Side-chain changes in a minibinder designed against 3-dehydroquinate dehydratase

The target sequence, from a plant 3-dehydroquinate dehydratase and possibly only part of the enzyme, was: MAFQKNLLVCAPISCGSVEETLASMEKAKAEGADLVELRLDSMSFSHISQLHYLITQRSLPTILSLRYGGLKVGGI

The starting 85-residue minibinder was: QRFYRYPEDVLDAFRDEEKPIPYLLEDEDGPEEVPLSPEERAEALEKMVEKLAEKLGDSPESVRAFLSRLRKQNVLFEVLLRRKN

Co-folded model of the target and the binder:
């Protein structure tokens, strides 16, 4: 029997400062996460260069996410 | 902390520049892809670009340029849709 489809373990992180976010990413890596989802809604940094820096210093594959509220389409 | 599982092939689809950026419904077990019309996708993307530009003190044009480069860096940007109560 062949191996099943690979599943990746993702750690969602509510972003704070750049340093706090990187530290949380390192902790997630140590705990076995395969990638992180960086939730930007709560970020305390306010300049795009800080996002650039976060991307260059990432220790895991990274998803950046931002919530879009109020959607009714597709569901009931 | 809460960890959730991602099928690896979903990440490959996020990296394919020929595919549209997926819009995902936030769920306890991880994101769920939401079928949106082209008009709904455009509206959601524009609102997210404006929201991010405001948070970063930058122009929507600058933010779009940043987002368009993420796939070249193997970083995905996704929109998480909130499930309606």
């Amino acid at each position: 029997m062949a191996f099943q489809k690979n599943l990746l373990v993702c750690a969602p992180i509510s972003c704070g400062s750049v340093e706090e976010t990187l530290a949380s990413m390192e902790k997630a890596k140590a705990e076995g996460a395969d990638l992180v989802e960086l939730r930007l809604d709560s970020m305390s940094f306010s300049h795009i260069s800080q996002l650039h820096y976060l991307i260059t210093q990432r220790s895991l594959p990274t998803i950046l996410s931002l919530r879009y509220g109020g959607l009714k389409v597709g569901g009931i | 902390q809460r960890f959730y599982r991602y099928p690896e092939d979903v990440l490959d689809a996020f990296r394919d520049e020929e595919k549209p950026i997926p819009y995902l419904l936030e769920d306890e077990d991880g994101p769920e892809e939401v079928p949106l019309s082209p008009e709904e996708r455009a509206e959601a993307l524009e609102k997210m670009v404006e929201k991010l530009a405001e948070k970063l003190g930058d122009s929507p044009e600058s933010v779009r340029a940043f987002l368009s480069r993420l796939r070249k860096q193997n970083v995905l940007f996704e929109v998480l849709l909130r499930r309606k109560n």

The site included two strands of the target. Binder residues Tyr4 and Tyr6 paired with the one containing target Leu8 and Cys10, while binder residues 76 to 80 ran along target Thr62 to Tyr68. Two binder helices covered a largely nonpolar surface that included target Met43, Ile48, Leu51 and Leu66. Target Glu37, Arg39, Asp41, Arg58 and Arg67 supplied charges.

All structures and effects described here came from computation, and none was measured. Each candidate was made from, and compared with, the best design up to that point, called the parent sequence. Mutations always refer to the binder.

The first candidate, p.Glu40Asp + p.Leu52Arg + p.Asp58Glu, ranked worse than the starting design. It could not be placed reliably on the target. Binder Leu52 had rested against target Leu66, whereas the two acidic residues had made little or no contact. A charge in that nonpolar setting was a plausible cause, although the mutations were not separated.

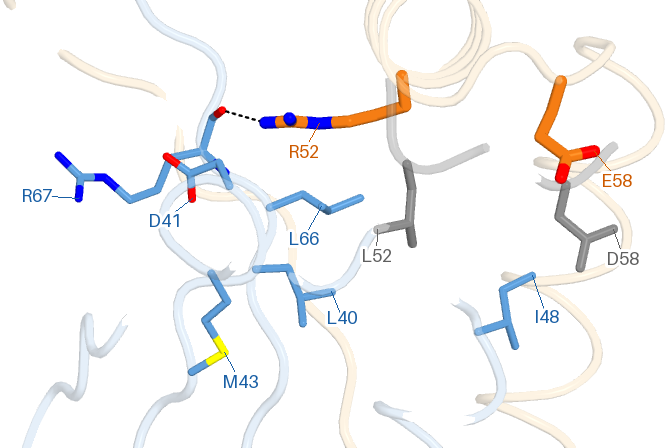
Mutations p.Leu52Arg and p.Asp58Glu near target Ile48 and Leu66, with old side chains in gray, new ones in orange and target residues in blue. These views use one predicted model apiece and draw its polar contacts as dashes; the text counts only contacts that most of the models share.

With p.Pro7Lys + p.Leu36Ile + p.Lys55Asn, predicted affinity was essentially unchanged. Binder Lys55 had hydrogen-bonded to the backbone of target Asp41 and lain against target Met43. The shorter asparagine did neither, which suggested that these contacts were dispensable. The other two new side chains stayed peripheral.

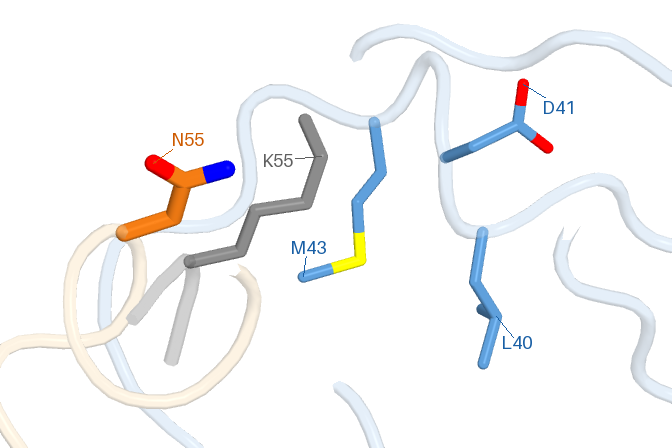
Mutation p.Lys55Asn with target Leu40, Asp41 and Met43.

The candidate p.Glu8Arg + p.Lys47Leu + p.Leu52Ile also ranked level with the parent sequence. Binder Arg8 kept the backbone pairing with target Asn6 and bonded to the backbone of target Lys5. Binder Leu47 added a contact with target Leu71, and binder Ile52 preserved the nonpolar contact with target Leu66 while reaching target Leu40. Packing lost elsewhere may have offset these gains.

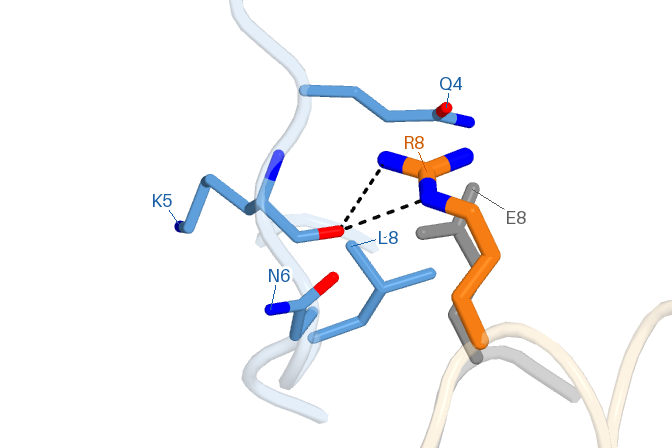
Mutation p.Glu8Arg with target Gln4, Lys5, Asn6 and Leu8.

The combination p.Lys55Val + p.Phe77Trp + p.Leu80Asn was predicted to weaken binding, and its position on the target was uncertain. Binder Phe77 had lain against target Leu64 and Leu66, and binder Leu80 against target Ser65 and Arg67. A larger ring may have crowded the paired strands, and asparagine generally favors strands less than leucine does.

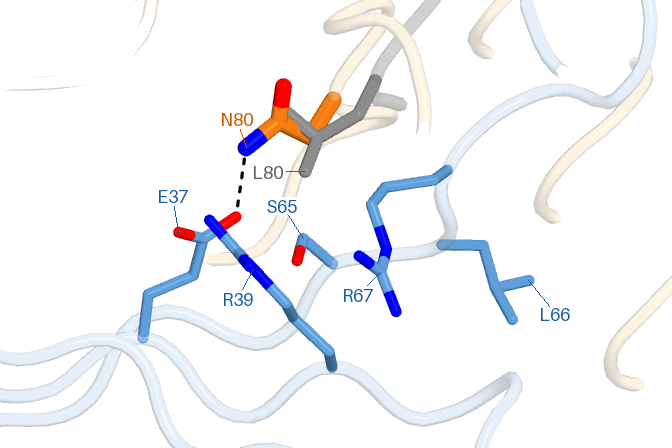
Mutation p.Leu80Asn with target Glu37, Arg39 and Ser65 to Arg67.

A poorer predicted binder also came from p.Leu11Pro + p.Lys51Arg + p.Leu81Val, again without a dependable model of the complex. Binder Leu11 had contacted target Leu8 and Leu35 from a helix, which proline tends to disrupt. The mutations also altered binder Lys51, the salt-bridge partner of target Asp41, and shortened binder Leu81 beside target Tyr68, so the cause remained open.

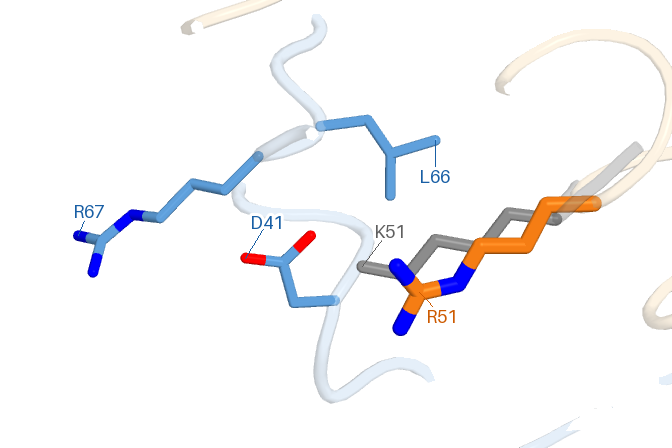
Mutation p.Lys51Arg with target Asp41, Leu66 and Arg67.

For p.Tyr4Trp + p.Val34Gln + p.Val75Asp, the ranking hardly moved. Binder Trp4 lost the tyrosine's hydrogen bond to target Glu37 but kept its backbone pairing and its contacts with target Cys10 and Pro12, so another aromatic ring appeared acceptable. Binder Asp75 traded packing against target Ile55 and Leu64 for a salt bridge to target Arg58.

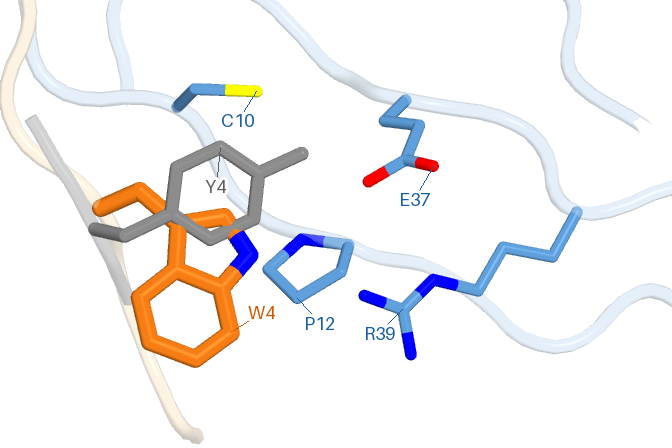
Mutation p.Tyr4Trp with target Cys10, Pro12, Glu37 and Arg39.

Predicted binding stayed about the same with p.Arg5Phe + p.Pro7Ile + p.Leu80His. The binder's first strand appeared to slip by one residue, so that its Phe3, Phe5 and Ile7 paired with target Cys10, Leu8 and Asn6, respectively. This again presented an aromatic ring to target Cys10 and Ile63. Binder His80 kept the leucine's backbone bonds and its contact with target Arg67.

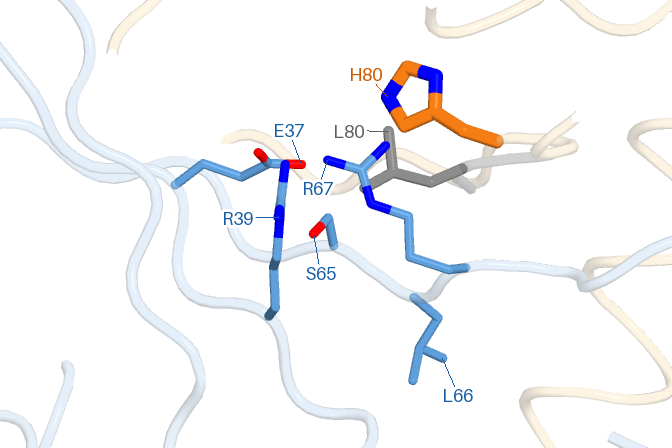
Mutation p.Leu80His with target Glu37, Arg39 and Ser65 to Arg67.

The candidate p.Leu76Pro + p.Glu78Met + p.Lys84Leu was predicted to strengthen binding and became the parent sequence. Binder Glu78 had sat close to the like charge of target Glu37. Methionine lay against that residue and kept the backbone pairing, probably relieving a repulsion. Binder Leu84 met target Gly70, Leu71 and Lys72, where lysine had found no stable contact. Binder Pro76, lacking an amide hydrogen, gave up the bond to target Thr62 but contacted target Ile63.

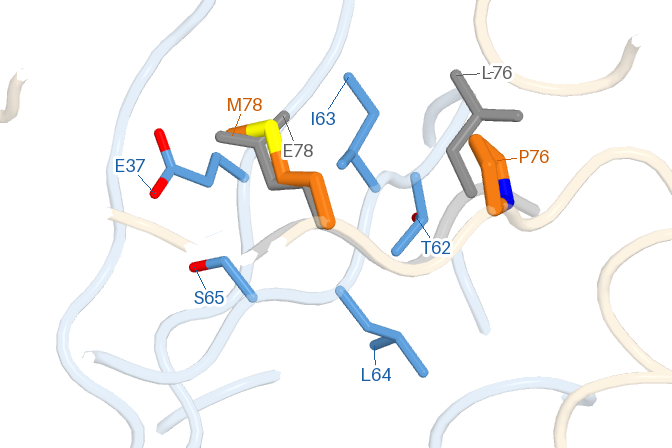
Mutations p.Glu78Met and p.Leu76Pro with target Glu37 and Thr62 to Ser65.

Introducing p.Met78Gln + p.Leu81Ile + p.Leu84Glu left predicted affinity near that of the new parent sequence. Binder Gln78 retained the backbone bonds and the contact with target Ile63, binder Ile81 only grazed target Tyr68, and binder Glu84 touched only target Lys72. Since less packing cost so little, the earlier gain may have owed more to removing the charge at binder position 78 than to methionine itself.

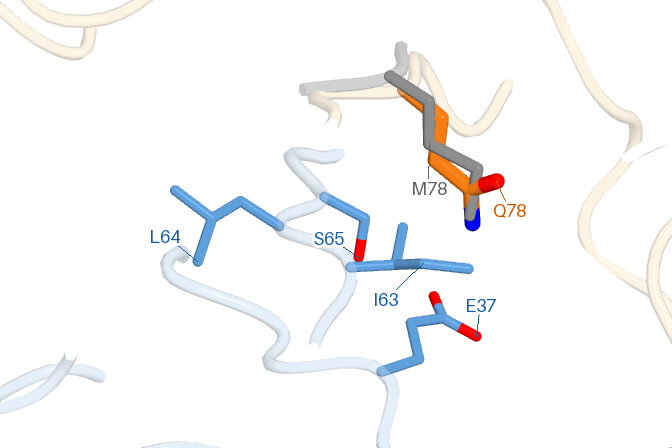
Mutation p.Met78Gln with target Glu37 and Ile63 to Ser65.

Predicted affinity decreased with p.Gln1Ile + p.Phe3Trp + p.Phe66Tyr. Binder Ile1 lost a hydrogen bond to the backbone of target Pro12, but binder Trp3 spread onto target Ala28, Glu31 and Ala33, and binder Tyr66 added a hydrogen bond to target His52. Elsewhere, the salt bridge from binder Lys51 to target Asp41 disappeared, as did contacts of binder Leu56 with target Met43 and His47. The larger rings may have displaced the neighboring helix.

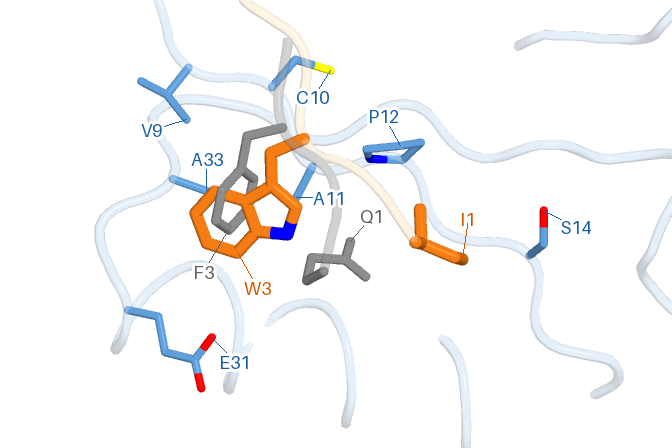
Mutations p.Phe3Trp and p.Gln1Ile with target Val9 to Pro12, Ser14, Glu31 and Ala33.

The candidate p.Tyr4Leu + p.Val34Leu + p.Val75Glu ranked below the parent sequence. Binder Leu4 still touched target Pro12 but could not make the tyrosine's hydrogen bond, which by then went to target Arg39. Binder Glu75 exchanged nonpolar contacts for a salt bridge to target Arg58, and the backbone bond from binder Pro76 to target Leu64 was lost. Because tryptophan and aspartate had been tolerated at these positions, loss of the ring or the loosened strand seemed likelier causes than the missing hydroxyl or added charge.

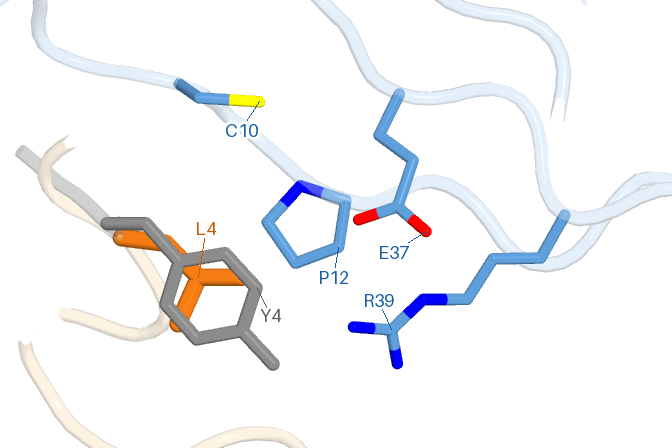
Mutation p.Tyr4Leu with target Cys10, Pro12, Glu37 and Arg39.

With p.Pro7Ser + p.Met48Gln + p.Leu80Lys, predicted affinity increased, and all three mutations were carried forward. Binder Lys80 kept the strand pairing and formed a salt bridge with target Glu37, despite the nearby positive charge of target Arg39. Binder Gln48 stayed against target Leu66 and Tyr68, and its amide gave a hydrogen bond to the backbone of target Arg67 that methionine had not made. Binder Ser7 had only slight contact, so the two new polar interactions were the likelier contributors.

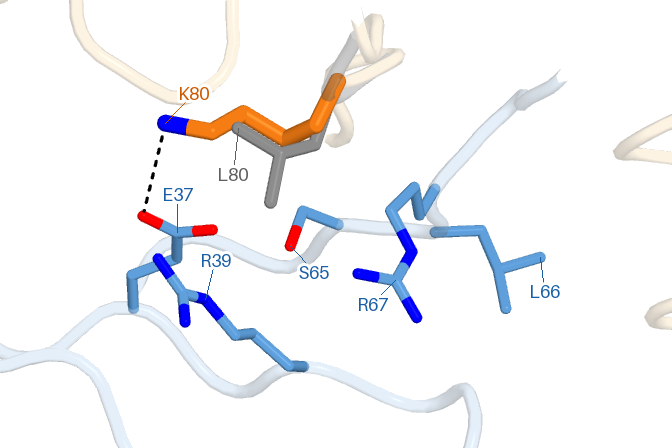
Mutation p.Leu80Lys with target Glu37, Arg39 and Ser65 to Arg67.

The combination p.Lys55Phe + p.Asp58Val + p.Lys80Met was a much poorer predicted binder. Binder Met80 lost both the salt bridge to target Glu37 and the backbone pairing with target Leu66, and the bond from binder Gln48 to target Arg67 also vanished. Binder Phe55 gained nonpolar contacts with target Leu40 and Phe45, while binder Leu56 lost its contact with target Met43. The result was consistent with a useful role for binder Lys80, without isolating it.

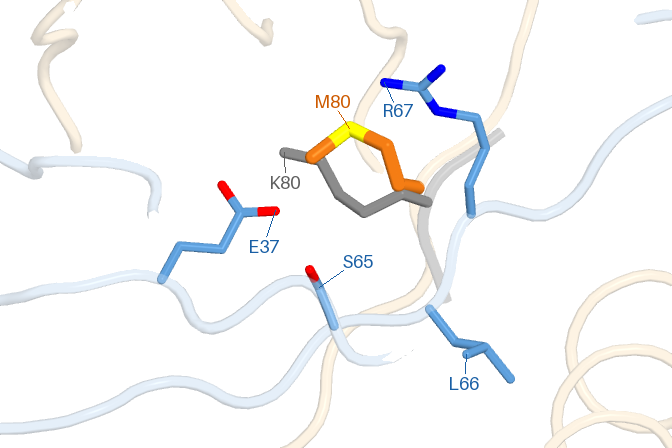
Mutation p.Lys80Met with target Glu37 and Ser65 to Arg67.

The candidate p.Gln1His + p.Pro35Lys + p.Asn74Gln ranked worse. Binder His1 lost a faint contact with target Pro12, binder position 35 remained away from the target, and binder position 74 brushed target Thr62 as before. The contacts did not explain the decline.

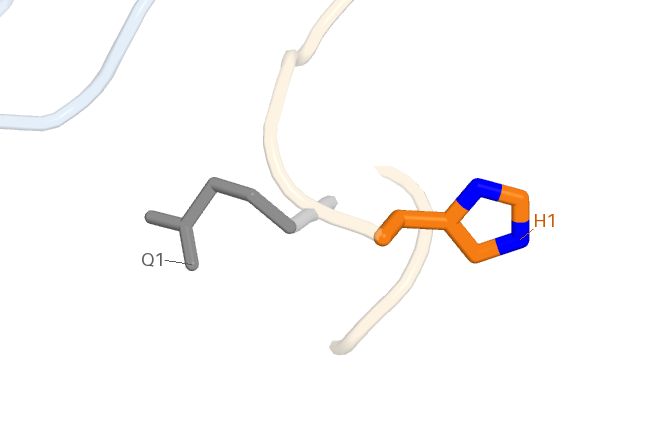
Mutation p.Gln1His, with the old binder laid onto the new pose and no target residue near enough to draw.

Binding was predicted to weaken with p.Tyr4Asp + p.Leu36Ala + p.Ala44Tyr. Binder Asp4 kept its backbone pairing but lost the contacts with target Pro12 and Arg39, and it brought a negative charge near target Glu37, which was probably unfavorable. Binder Ala36 no longer reached target Leu71. Binder Tyr44 touched both that residue and target Tyr68, but the bond from binder Gln48 to target Arg67 was lost.

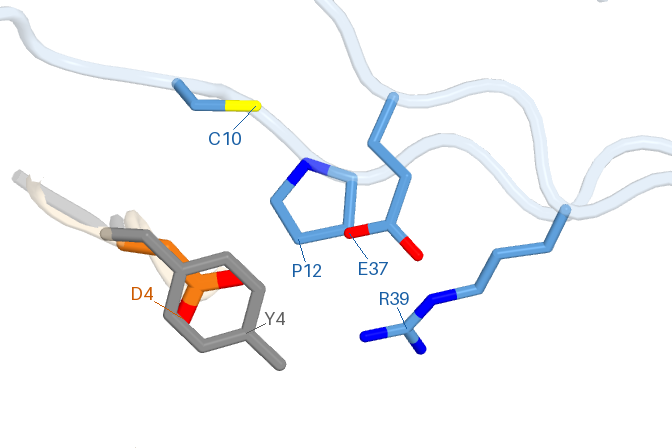
Mutation p.Tyr4Asp with target Cys10, Pro12, Glu37 and Arg39.

A better predicted binder resulted from p.Glu17Ala + p.Ala44Ile + p.Val49Ile, which became the parent sequence. Only binder position 44 made steady contact, lying against target Tyr68 both before and after. Isoleucine may have covered that ring more fully than alanine while taking less room than tyrosine. No new contact appeared, however, and the other two mutations could have acted through the binder's own fold.

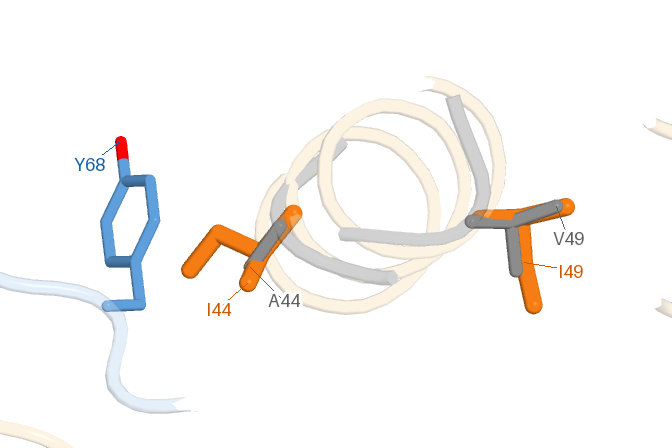
Mutations p.Ala44Ile and p.Val49Ile with target Tyr68.

Predicted affinity decreased sharply with p.Arg2Trp + p.Lys51Met + p.Val63Ser, and no convincing arrangement of the complex emerged. Binder Lys51 had lain against target Leu66, while the other two residues had scarcely met the target. Serine in place of a helical valine might have destabilized the binder, but the contacts could not settle the cause.

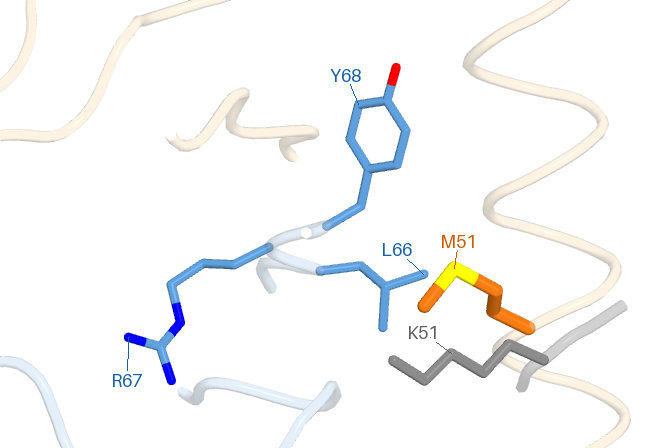
Mutation p.Lys51Met with target Leu66, Arg67 and Tyr68.

The candidate p.Asp58Phe + p.Phe66Ile + p.Phe77Val ranked far worse and could not be positioned with confidence. Binder Phe66 had covered target Ile48, Leu51 and His52, and binder Phe77 had covered target Leu64 to Leu66. Smaller branched side chains probably left these surfaces poorly filled. Binder Asp58 might also have mattered despite its slight contact, since every candidate that replaced it ranked worse.

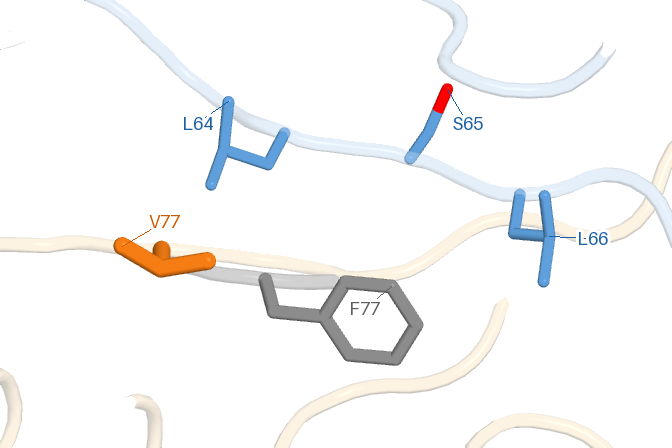
Mutation p.Phe77Val with target Leu64, Ser65 and Leu66, the variant being laid onto the earlier design's pose.

The best design overall carried p.Pro7Ser + p.Glu17Ala + p.Ala44Ile + p.Met48Gln + p.Val49Ile + p.Leu76Pro + p.Glu78Met + p.Leu80Lys + p.Lys84Leu. It ranked far better than the start, and its interface was predicted with confidence. Its sequence was: QRFYRYSEDVLDAFRDAEKPIPYLLEDEDGPEEVPLSPEERAEILEKQIEKLAEKLGDSPESVRAFLSRLRKQNVPFMVKLRRLN

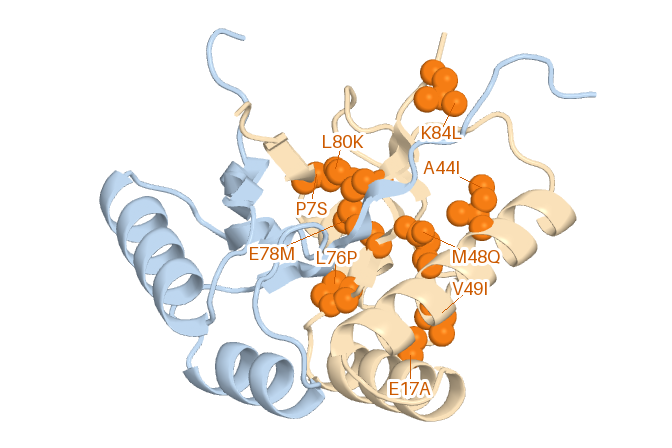
The whole final complex, with the target in pale blue, the binder in pale orange and side chains that differ from the start as orange spheres.

The predictions favored a binder that paired with both target strands, through binder positions 4 and 6 and positions 76 to 82, and covered the adjoining nonpolar surface. The preferred side chains were an aromatic ring at binder position 4 over target Pro12, phenylalanine at 66 and 77, leucine or isoleucine at 52 against target Leu66, and isoleucine at 44 against target Tyr68. Near target Glu37, they favored an uncharged residue at binder position 78 and lysine at 80, with glutamine at 48 bonding to the target backbone nearby.

The predictions argued against acidic binder residues beside target Glu37, arginine at binder position 52, proline within the helix at 11, and replacement of binder Lys51, Asp58, Phe66 or Phe77. Because mutations always came in groups, each preference remained an inference. Extra contacts alone were a poor guide, and the candidates that advanced kept their strand pairing largely intact, most clearly where they also suited the charge of target Glu37.